The target was a bacterial anti-sigma factor antagonist: MPVTCKEEARRLTALVDGELDHHGAKAVMEELDRRIDQAQPRQLTLDLSGLSFTDSSGIAVLLRAQRRMAQVQGAMTVVNTPPQAGRVFQAAGLERLIRFE

The starting antibody Fv, numbered sequentially along each chain, was: VH: QVQLVQSGAEVKKPGASVKVSCKASGYDFDDYFMHWVRQAPGQGLEWMGYILPEFDFIKYAQNFQDRVTMTRDTSISTAYMELSRLRSDDTAVYYCAREVGGKGFFYLYYWGQGTTVTVSS VL: DIVMSQSPSSLSASVGDRVTITCKSSQSLTLLPSGYQFLAWYQQKPGKSPKLLIYWASSLQSGVPDRFSGSGSGTDFTLTISSLQPEDFATYYCQQSYSGITFGQGTKLEIK

Computed backbone of the complex, before any changes:
Amino acid sequence: MPVTCKEEARRLTALVDGELDHHGAKAVMEELDRRIDQAQPRQLTLDLSGLSFTDSSGIAVLLRAQRRMAQVQGAMTVVNTPPQAGRVFQAAGLERLIRFE
Amino acid sequence: QVQLVQSGAEVKKPGASVKVSCKASGYDFDDYFMHWVRQAPGQGLEWMGYILPEFDFIKYAQNFQDRVTMTRDTSISTAYMELSRLRSDDTAVYYCAREVGGKGFFYLYYWGQGTTVTVSS
Amino acid sequence: DIVMSQSPSSLSASVGDRVTITCKSSQSLTLLPSGYQFLAWYQQKPGKSPKLLIYWASSLQSGVPDRFSGSGSGTDFTLTISSLQPEDFATYYCQQSYSGITFGQGTKLEIK
């Protein structure tokens, strides 16, 4: 399972594990969509501490998750971004659109 | 099989605009960045920018930021690059290119056949 | 922007020769401590689209012969062809993806 979710009240935490490439990104987004629909969370925390590698597919996941959270009138924060993923996200300019902590 | 098929050659006068299309097949068009790269005769490769089709998420190279527009139509899996206020030094072959995917980051594996744009009086 | 400089701009070599082409960047392309290196190499033949050879500085793209190899770190990178074949005569470009995208000016490899 490339993503593990924990729900507490109106807060959803999703731990992404392994590689976030094209196949991993599709799996992560399918699970996130399902969990967001079920929980209608006010807050989504994407925890990237288990992420070993990403590419442009990771950019797409973050953008899709942000859009989904906007649709349910919630907010998203990304935490524990590993250095390799951070470089990829910074090169794309995602920090202008997405809150990183 | 991934394929990128570009529109045909164009001849333009200085001051005009050109719009090059790139029709993608063999993959999910929305999921991958599409890049535009040009090459003037006898010269090297020059990156112009990229678009992520699902989000209309775009970054332009600084040199082109005020003259280039990148768009797409996801219903026909087609990306477009429009360059305005053409000058003779915009004569080049214009390529669309898709990133590797998988383990690559902005490494361009799939290329269109190129579109020759000639700007002359 | 990160400037990429290749040398030499052209060279002549014979089938069977070992060839090296260098690429120097104006900033380090190596992300520490992980060691990921944001550099690629492309081959282009006249009238054809570029072909990706090497990514992450040293990883060989699928379908590329193992006589091609990439090495280097920081600001200095090298493409090596261990034993030239007739189909290797082409122009070679390096590319950085650390901050935006820029290509080197190219190195034309000609048959002697």

Nothing here was measured in a lab: every structure and every outcome came from computational prediction.

## Trial 1: Added hydroxyls

Heavy-chain F55->Y + light-chain F38->Y was predicted to bind more weakly than the starting design, which stayed the parent. Heavy-chain F55 had rested against target L63, R64 and R67, and light-chain F38 against target R87. Tyrosine keeps the ring but adds a hydroxyl that needs room and a polar partner, which either site may have lacked. The variant could not be placed reliably, so the cause stayed open.

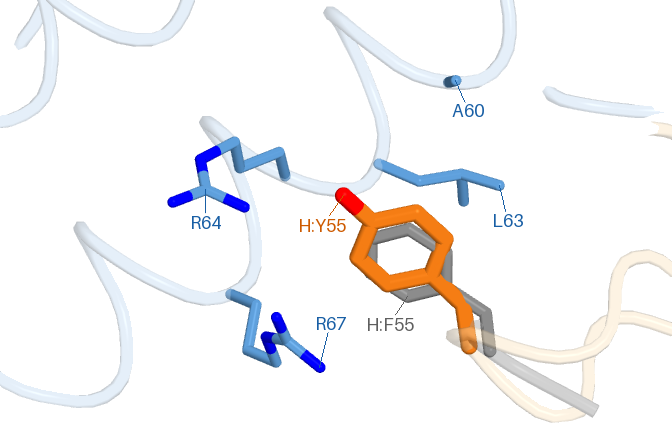
Heavy-chain F55->Y, with the old side chain in gray, the new one in orange and target A60, L63, R64 and R67 in blue. Here and below, any dashes link polar atoms that lie close in one sampled model; the description keeps to bonds found in a majority of the models.

## Trial 2: Charges near arginines

Heavy-chain E54->K + light-chain Y98->D was predicted to be very damaging. Heavy-chain E54 had formed salt bridges with target R64 and R67, while light-chain Y98 had lain against target R87 and hydrogen-bonded to it through the backbone. No dependable complex emerged. Lysine would plausibly repel the arginines, but that effect could not be separated from losing the tyrosine ring.

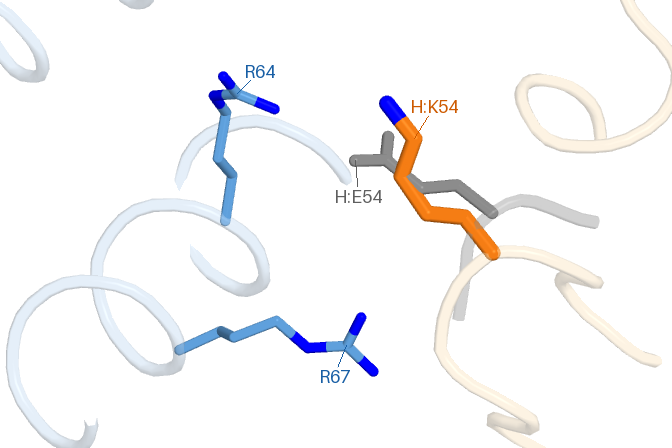
Heavy-chain E54->K beside target R64 and R67.

## Trial 3: Leucine and tryptophan

With heavy-chain F57->L + heavy-chain E99->W, the Fv was predicted to bind far more weakly. In the parent, F57 covered a hydrophobic patch of target L63, A92, L94 and L97, and E99 hydrogen-bonded to target S56. Leucine may have covered the patch less well, and tryptophan may have crowded a polar site, but the variant's position was too uncertain to tell.

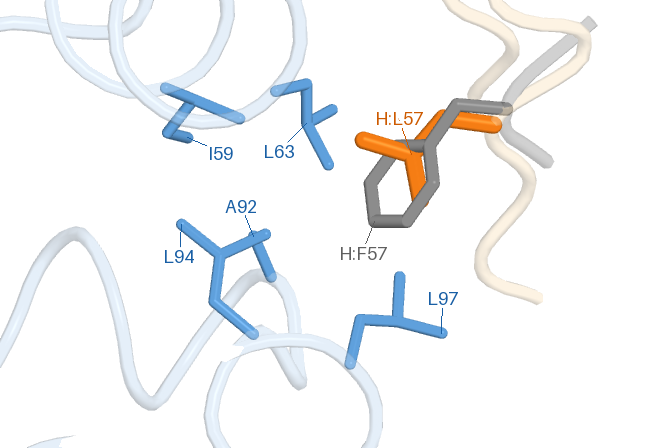
Heavy-chain F57->L among target I59, L63, A92, L94 and L97.

## Trial 4: Polar residues in CDR-H3

Heavy-chain E99->S + heavy-chain G101->N was predicted to be strongly damaging. Serine was probably too short to keep the glutamate's hydrogen bond to target S56, and asparagine added bulk where glycine had only grazed target D55. Without a trustworthy bound structure, neither replacement could be singled out.

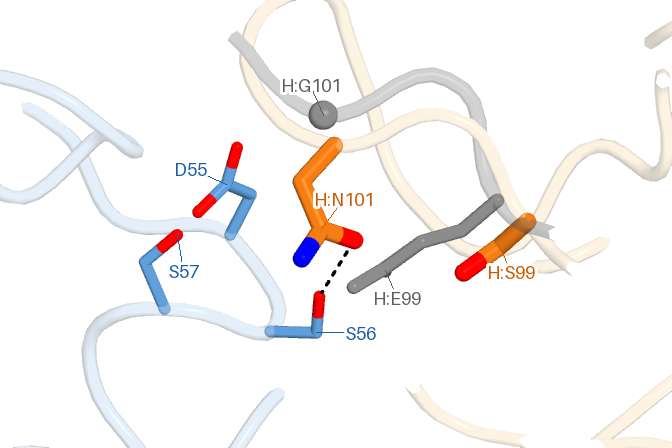
Heavy-chain E99->S + heavy-chain G101->N near target D55, S56 and S57.

## Trial 5: Shorter side chains in CDR-H1 and CDR-L1

The pair heavy-chain D31->G + light-chain L31->S was predicted to bind much more weakly. The aspartate had made a salt bridge with target R64, and the leucine had nestled against target P83, Q84 and R87. Glycine offers no charge and serine little nonpolar surface, so either loss could have mattered. The variant had no well-defined binding mode.

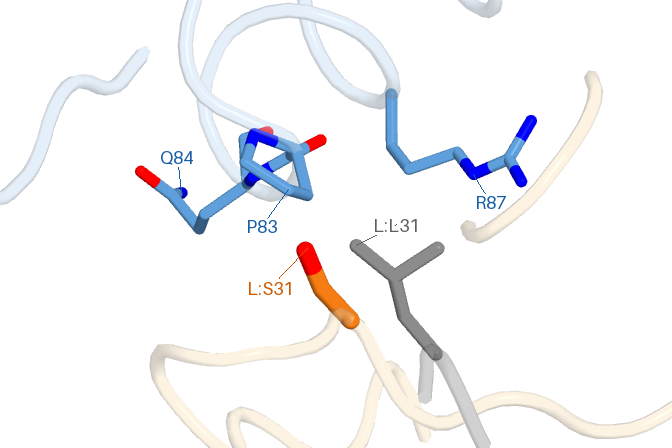
Light-chain L31->S next to target P83, Q84 and R87.

## Trial 6: Alanine in CDR-L3

On its own, light-chain Y98->A was predicted to be highly damaging, and it left no reliable complex. Alanine can in principle make the same backbone hydrogen bond to target R87, but it cannot lie along an arginine as a flat aromatic ring does. This suggested that the tyrosine side chain itself mattered, through that packing or by supporting its loop.

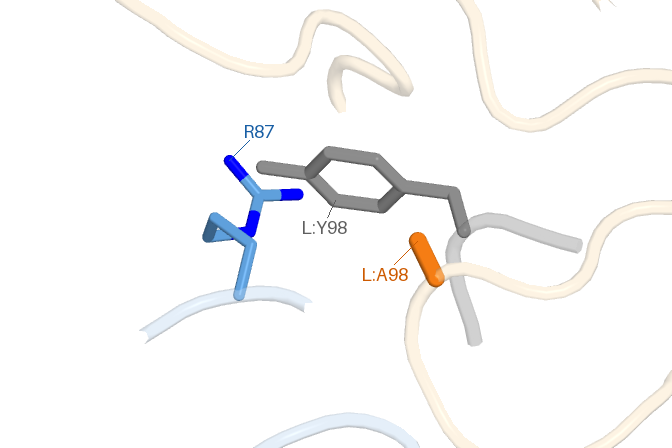
Light-chain Y98->A beside target R87.

## Trial 7: Serine in CDR-H3

Heavy-chain G101->S was predicted to bind far more tightly, and this variant became the parent. Glycine had made marginal contact with target D55, and serine only brushed target H22, so the contacts in this structure did not explain the large gain. Serine adds a small hydrogen-bonding group and restricts the backbone more than glycine does, which may have helped settle the loop.

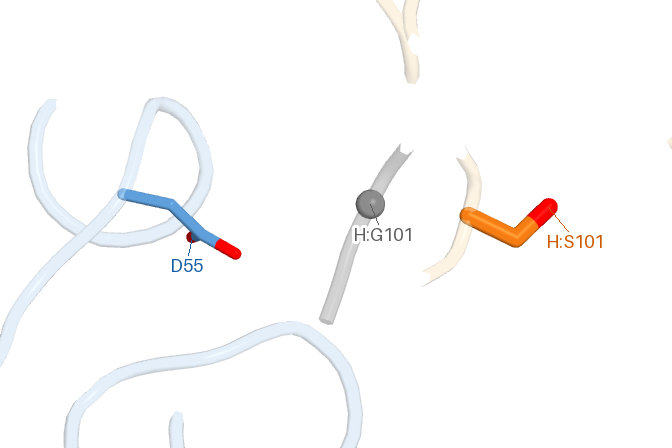
Heavy-chain G101->S near target D55.

## Trial 8: A longer acid and a ring removed

Heavy-chain D31->E + heavy-chain F106->G was predicted to bind more weakly than the new parent. The glutamate hydrogen-bonded to target H22 in place of the aspartate's salt bridge with target R64. Heavy-chain F106 had lightly touched target S56, whereas glycine made no lasting contact.

Nearby, heavy-chain F105 lost target S56 and gained A92. A hydrogen bond from heavy-chain K59 to the backbone of target A91 gave way to one from heavy-chain Y50 to the backbone of target A92. Either replacement could have driven this shift.

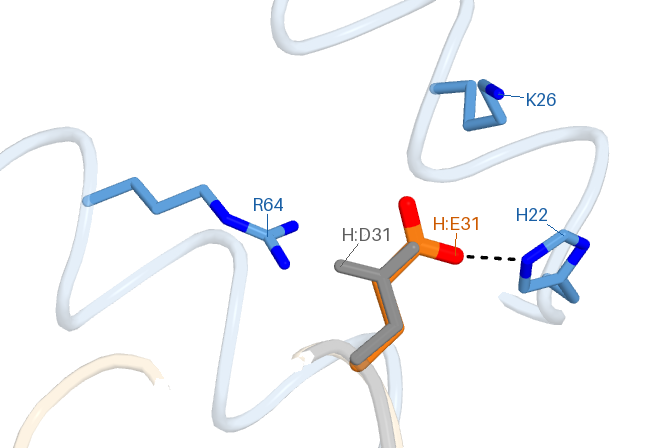
Heavy-chain D31->E with target H22, K26 and R64.

## Trial 9: More nonpolar surface

Heavy-chain Y32->F + light-chain G100->L was predicted to be advantageous, and both replacements were carried forward. Phenylalanine stayed against target H22 without the tyrosine's hydrogen bond. Leucine just reached target A91, where glycine had made no stable contact. Heavy-chain F106 also settled onto target S56, while heavy-chain K59 lost its hydrogen bond to the backbone of target A91. Better packing may have outweighed the lost polar contacts, though neither replacement was tested alone.

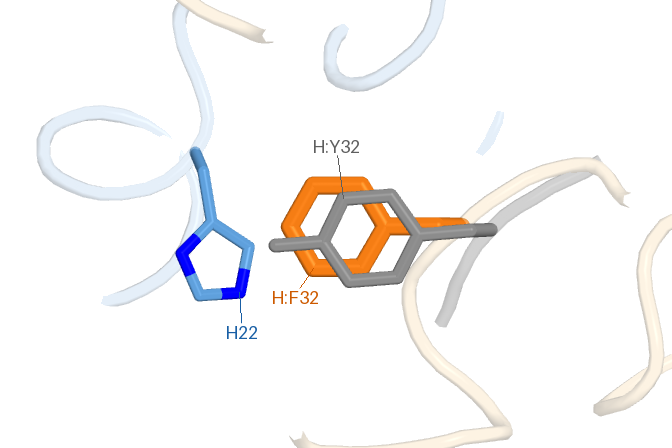
Heavy-chain Y32->F beside target H22.

## Trial 10: A pair in CDR-H2

The Fv carrying heavy-chain E54->Y + heavy-chain F57->S was predicted to bind far more weakly. It gave up the negative charge paired with target R64 and R67 along with the ring covering target L63, A92, L94 and L97. Both were plausible costs, but no credible arrangement of the complex was available to distinguish them.

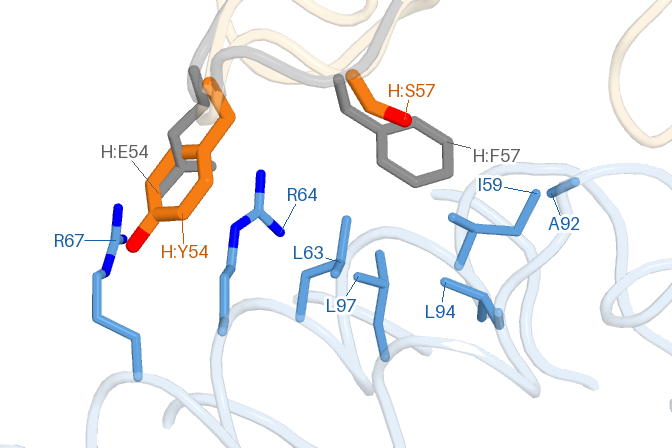
Heavy-chain E54->Y + heavy-chain F57->S laid onto the parent's pose, near target L63, R64, R67, A92, L94 and L97.

## Trial 11: A ring in CDR-L1

Light-chain L31->F was predicted to be severely damaging. Leucine had fitted against target P83, Q84 and R87, but phenylalanine kept only Q84. Heavy-chain F105 also lost its packing with target A91. Since both side chains are hydrophobic, the likely problem was shape, with a broad, rigid ring fitting poorly where a branched aliphatic group had sat.

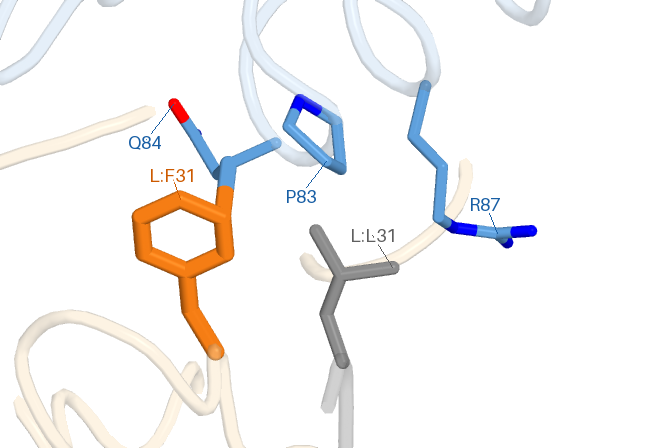
Light-chain L31->F with target P83, Q84 and R87.

## Trial 12: One acid removed, another added

Heavy-chain D31->N + heavy-chain F57->D was predicted to bind much more weakly. In this parent, D31 touched and hydrogen-bonded to target H22 and formed a salt bridge with target R64. Asparagine could keep a hydrogen bond but not the charge pair. Aspartate in place of F57 would face the target's leucine-rich patch, where burying a charge should be costly. The variant's placement was too doubtful to check either idea.

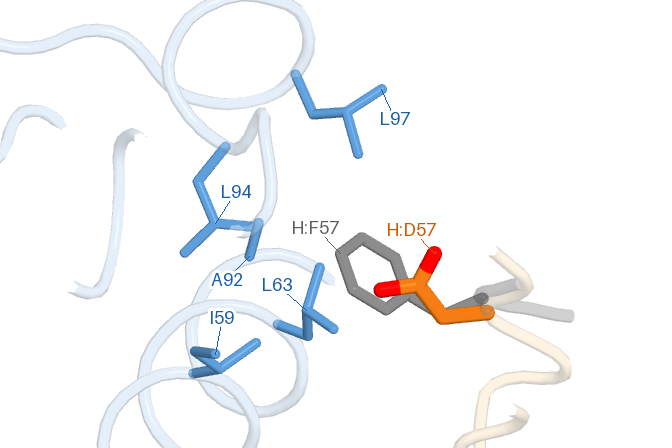
Heavy-chain F57->D laid onto the parent's pose, with target I59, L63, A92, L94 and L97.

## Trial 13: Glutamate in CDR-H3

The single replacement heavy-chain G104->E was predicted to be very damaging. Glycine had skimmed target F53 and D55, whereas glutamate made only a glancing contact with target V88. Heavy-chain S101 lost the hydrogen bonds it made in this parent to target D55 and the H22 backbone, and heavy-chain F106 moved from target S56 to A91. Extra bulk and a negative charge near target D55 probably displaced the loop.

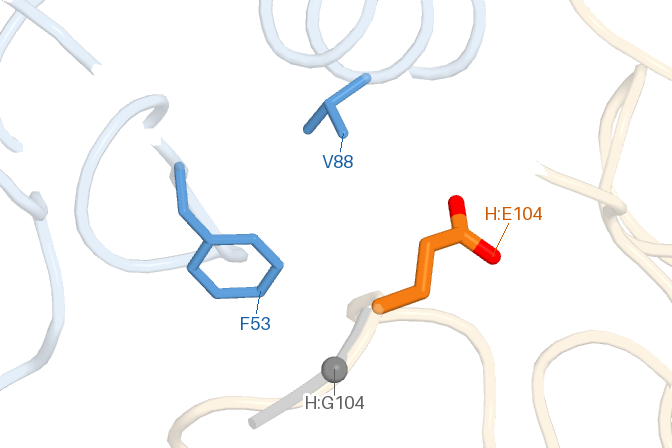
Heavy-chain G104->E near target F53 and V88.

## Trial 14: Serine in CDR-H2

Heavy-chain F57->S alone was predicted to bind far more weakly, with no convincing bound structure. A small polar side chain presumably could not replace the ring's coverage of target L63, A92, L94 and L97. This replacement was therefore enough for a large predicted loss, which left the effect of heavy-chain E54->Y in trial 10 unknown.

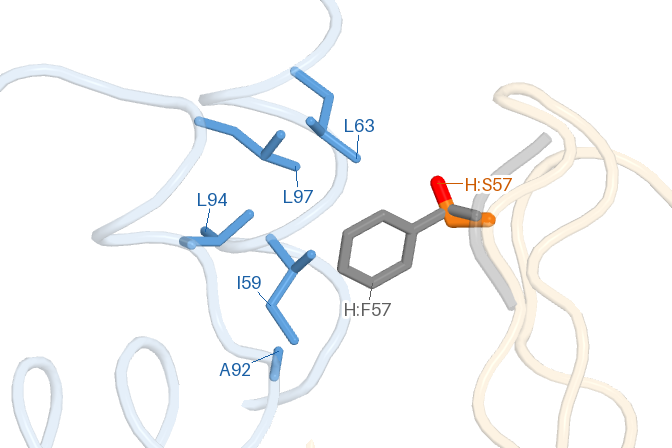
Heavy-chain F57->S laid onto the parent's pose, among target I59, L63, A92, L94 and L97.

## Trial 15: Isoleucine and tyrosine

Together, heavy-chain F57->I + heavy-chain S101->Y were predicted to be strongly damaging. Isoleucine is hydrophobic but may not have spanned the target's leucine patch as the ring did. Tyrosine holds its hydroxyl much farther out than serine, probably too far to keep the hydrogen bonds to target D55 and the H22 backbone. The complex was too uncertain to apportion the loss.

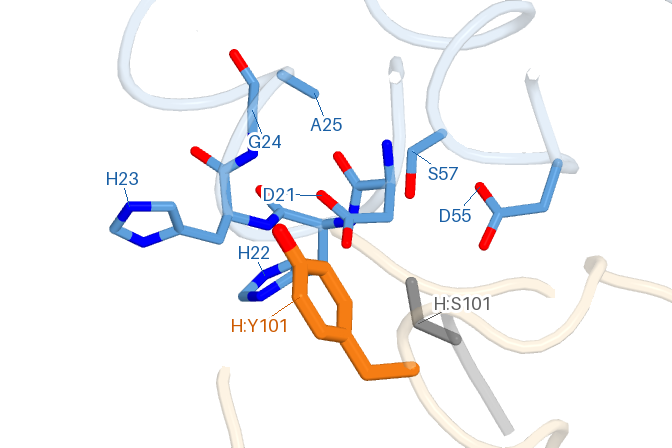
Heavy-chain S101->Y laid onto the parent's pose, near target D21, H22, D55 and S57.

## Trial 16: Back to glycine

The reversion heavy-chain S101->G was predicted to bind much more weakly. Serine's hydrogen bonds to target D55 and the H22 backbone gave way to faint contacts, and neighbouring heavy-chain G102 lost its backbone hydrogen bond to target D55. This agreed with trial 7 and suggested that serine both bonded to the target and positioned the adjoining backbone.

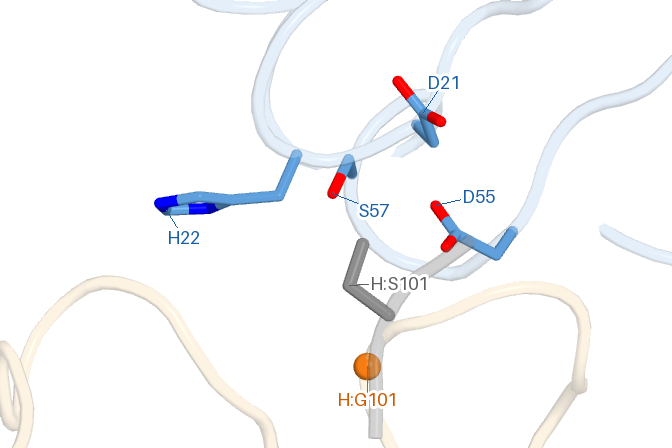
Heavy-chain S101->G with target D21, H22, D55 and S57.

## Trial 17: A hydroxyl and a shifted branch

Heavy-chain F105->Y + light-chain L31->I was predicted to bind more tightly and became the parent. Tyrosine kept the ring's contacts with target D55, S56, I59 and V88, though not A91. Isoleucine preserved the packing against target P83, Q84 and R87, and heavy-chain S101 gained packing against target H22. A subtle improvement in fit seemed likely, but the contacts did not reveal which replacement was responsible.

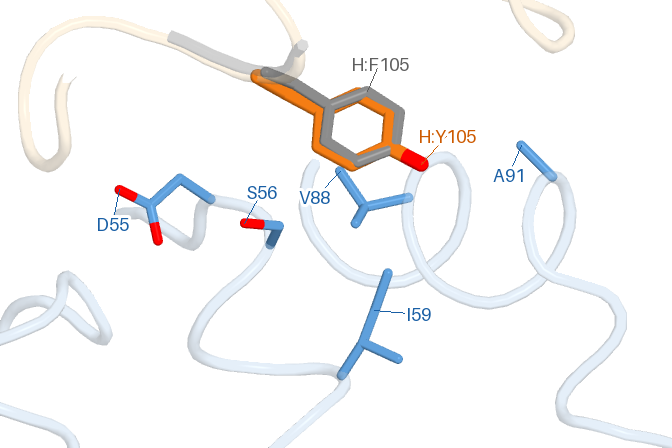
Heavy-chain F105->Y among target D55, S56, I59, V88 and A91.

## Trial 18: Methionine and aspartate

Heavy-chain F57->M + light-chain Y98->D was predicted to be highly damaging. Methionine retained target A92 but lost L63, L94 and L97. Aspartate formed a salt bridge with target R87 in place of the tyrosine's packing and backbone hydrogen bond. Heavy-chain Y105 also left target D55 and S56 and picked up A91. The new charge pair apparently could not make up for the lost packing.

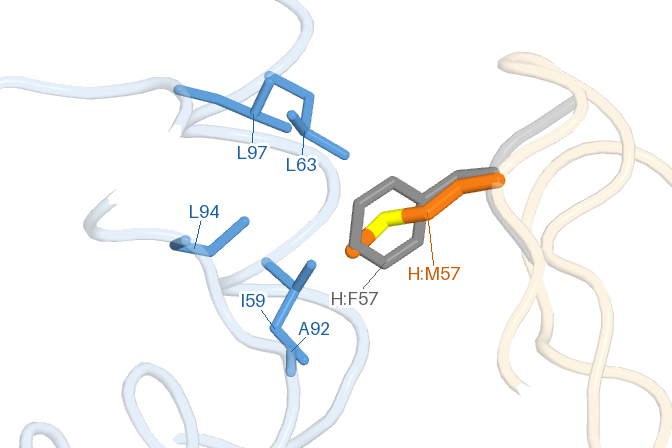
Heavy-chain F57->M with target I59, L63, A92, L94 and L97.

## The final design and what the target favored

The best design came from trial 17 and was predicted to bind far more tightly than the start. It carried heavy-chain Y32->F + G101->S + F105->Y and light-chain L31->I + G100->L.

Its sequence was: VH: QVQLVQSGAEVKKPGASVKVSCKASGYDFDDFFMHWVRQAPGQGLEWMGYILPEFDFIKYAQNFQDRVTMTRDTSISTAYMELSRLRSDDTAVYYCAREVSGKGYFYLYYWGQGTTVTVSS VL: DIVMSQSPSSLSASVGDRVTITCKSSQSLTILPSGYQFLAWYQQKPGKSPKLLIYWASSLQSGVPDRFSGSGSGTDFTLTISSLQPEDFATYYCQQSYSLITFGQGTKLEIK

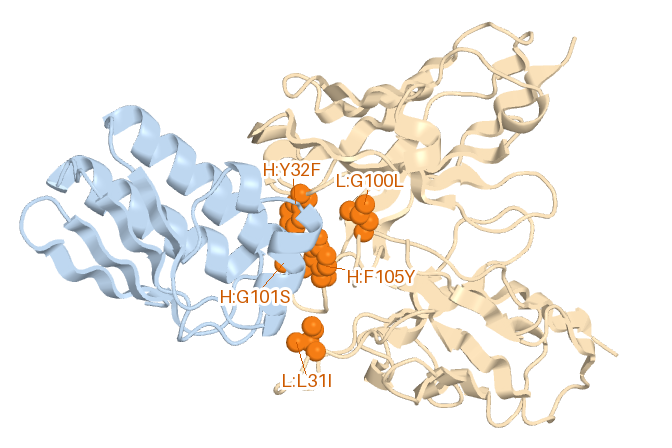
The whole final complex, with the target in pale blue, the binder in pale orange and side chains that differ from the start as orange spheres.

The clearest preferences came from single replacements. The predictions favored phenylalanine at heavy-chain 57 over target L63, A92, L94 and L97, and tyrosine at light-chain 98 against target R87. At heavy-chain 101 they favored a small hydrogen-bonding serine facing target H22 and D55, with glycine retained at heavy-chain 104. Light-chain 31 suited a branched aliphatic residue, leucine or isoleucine, against target P83, Q84 and R87.

Evidence from paired replacements was less direct. It supported aromatic rings at heavy-chain 32 and 105, and keeping the acidic heavy-chain D31, E54 and E99, which in the final complex met target H22, R67 and S56 respectively. Heavy-chain F33 and F55 and light-chain Y36, F38 and W56 supplied further aromatic packing, though none was tested alone.

The predictions disfavored removing the rings at heavy-chain 57 or light-chain 98, returning heavy-chain 101 to glycine, putting glutamate at heavy-chain 104, or enlarging light-chain 31 to phenylalanine. Overall, they favored aromatic cover on the target's hydrophobic patch and R87, with small residues where CDR-H3 passed target D55.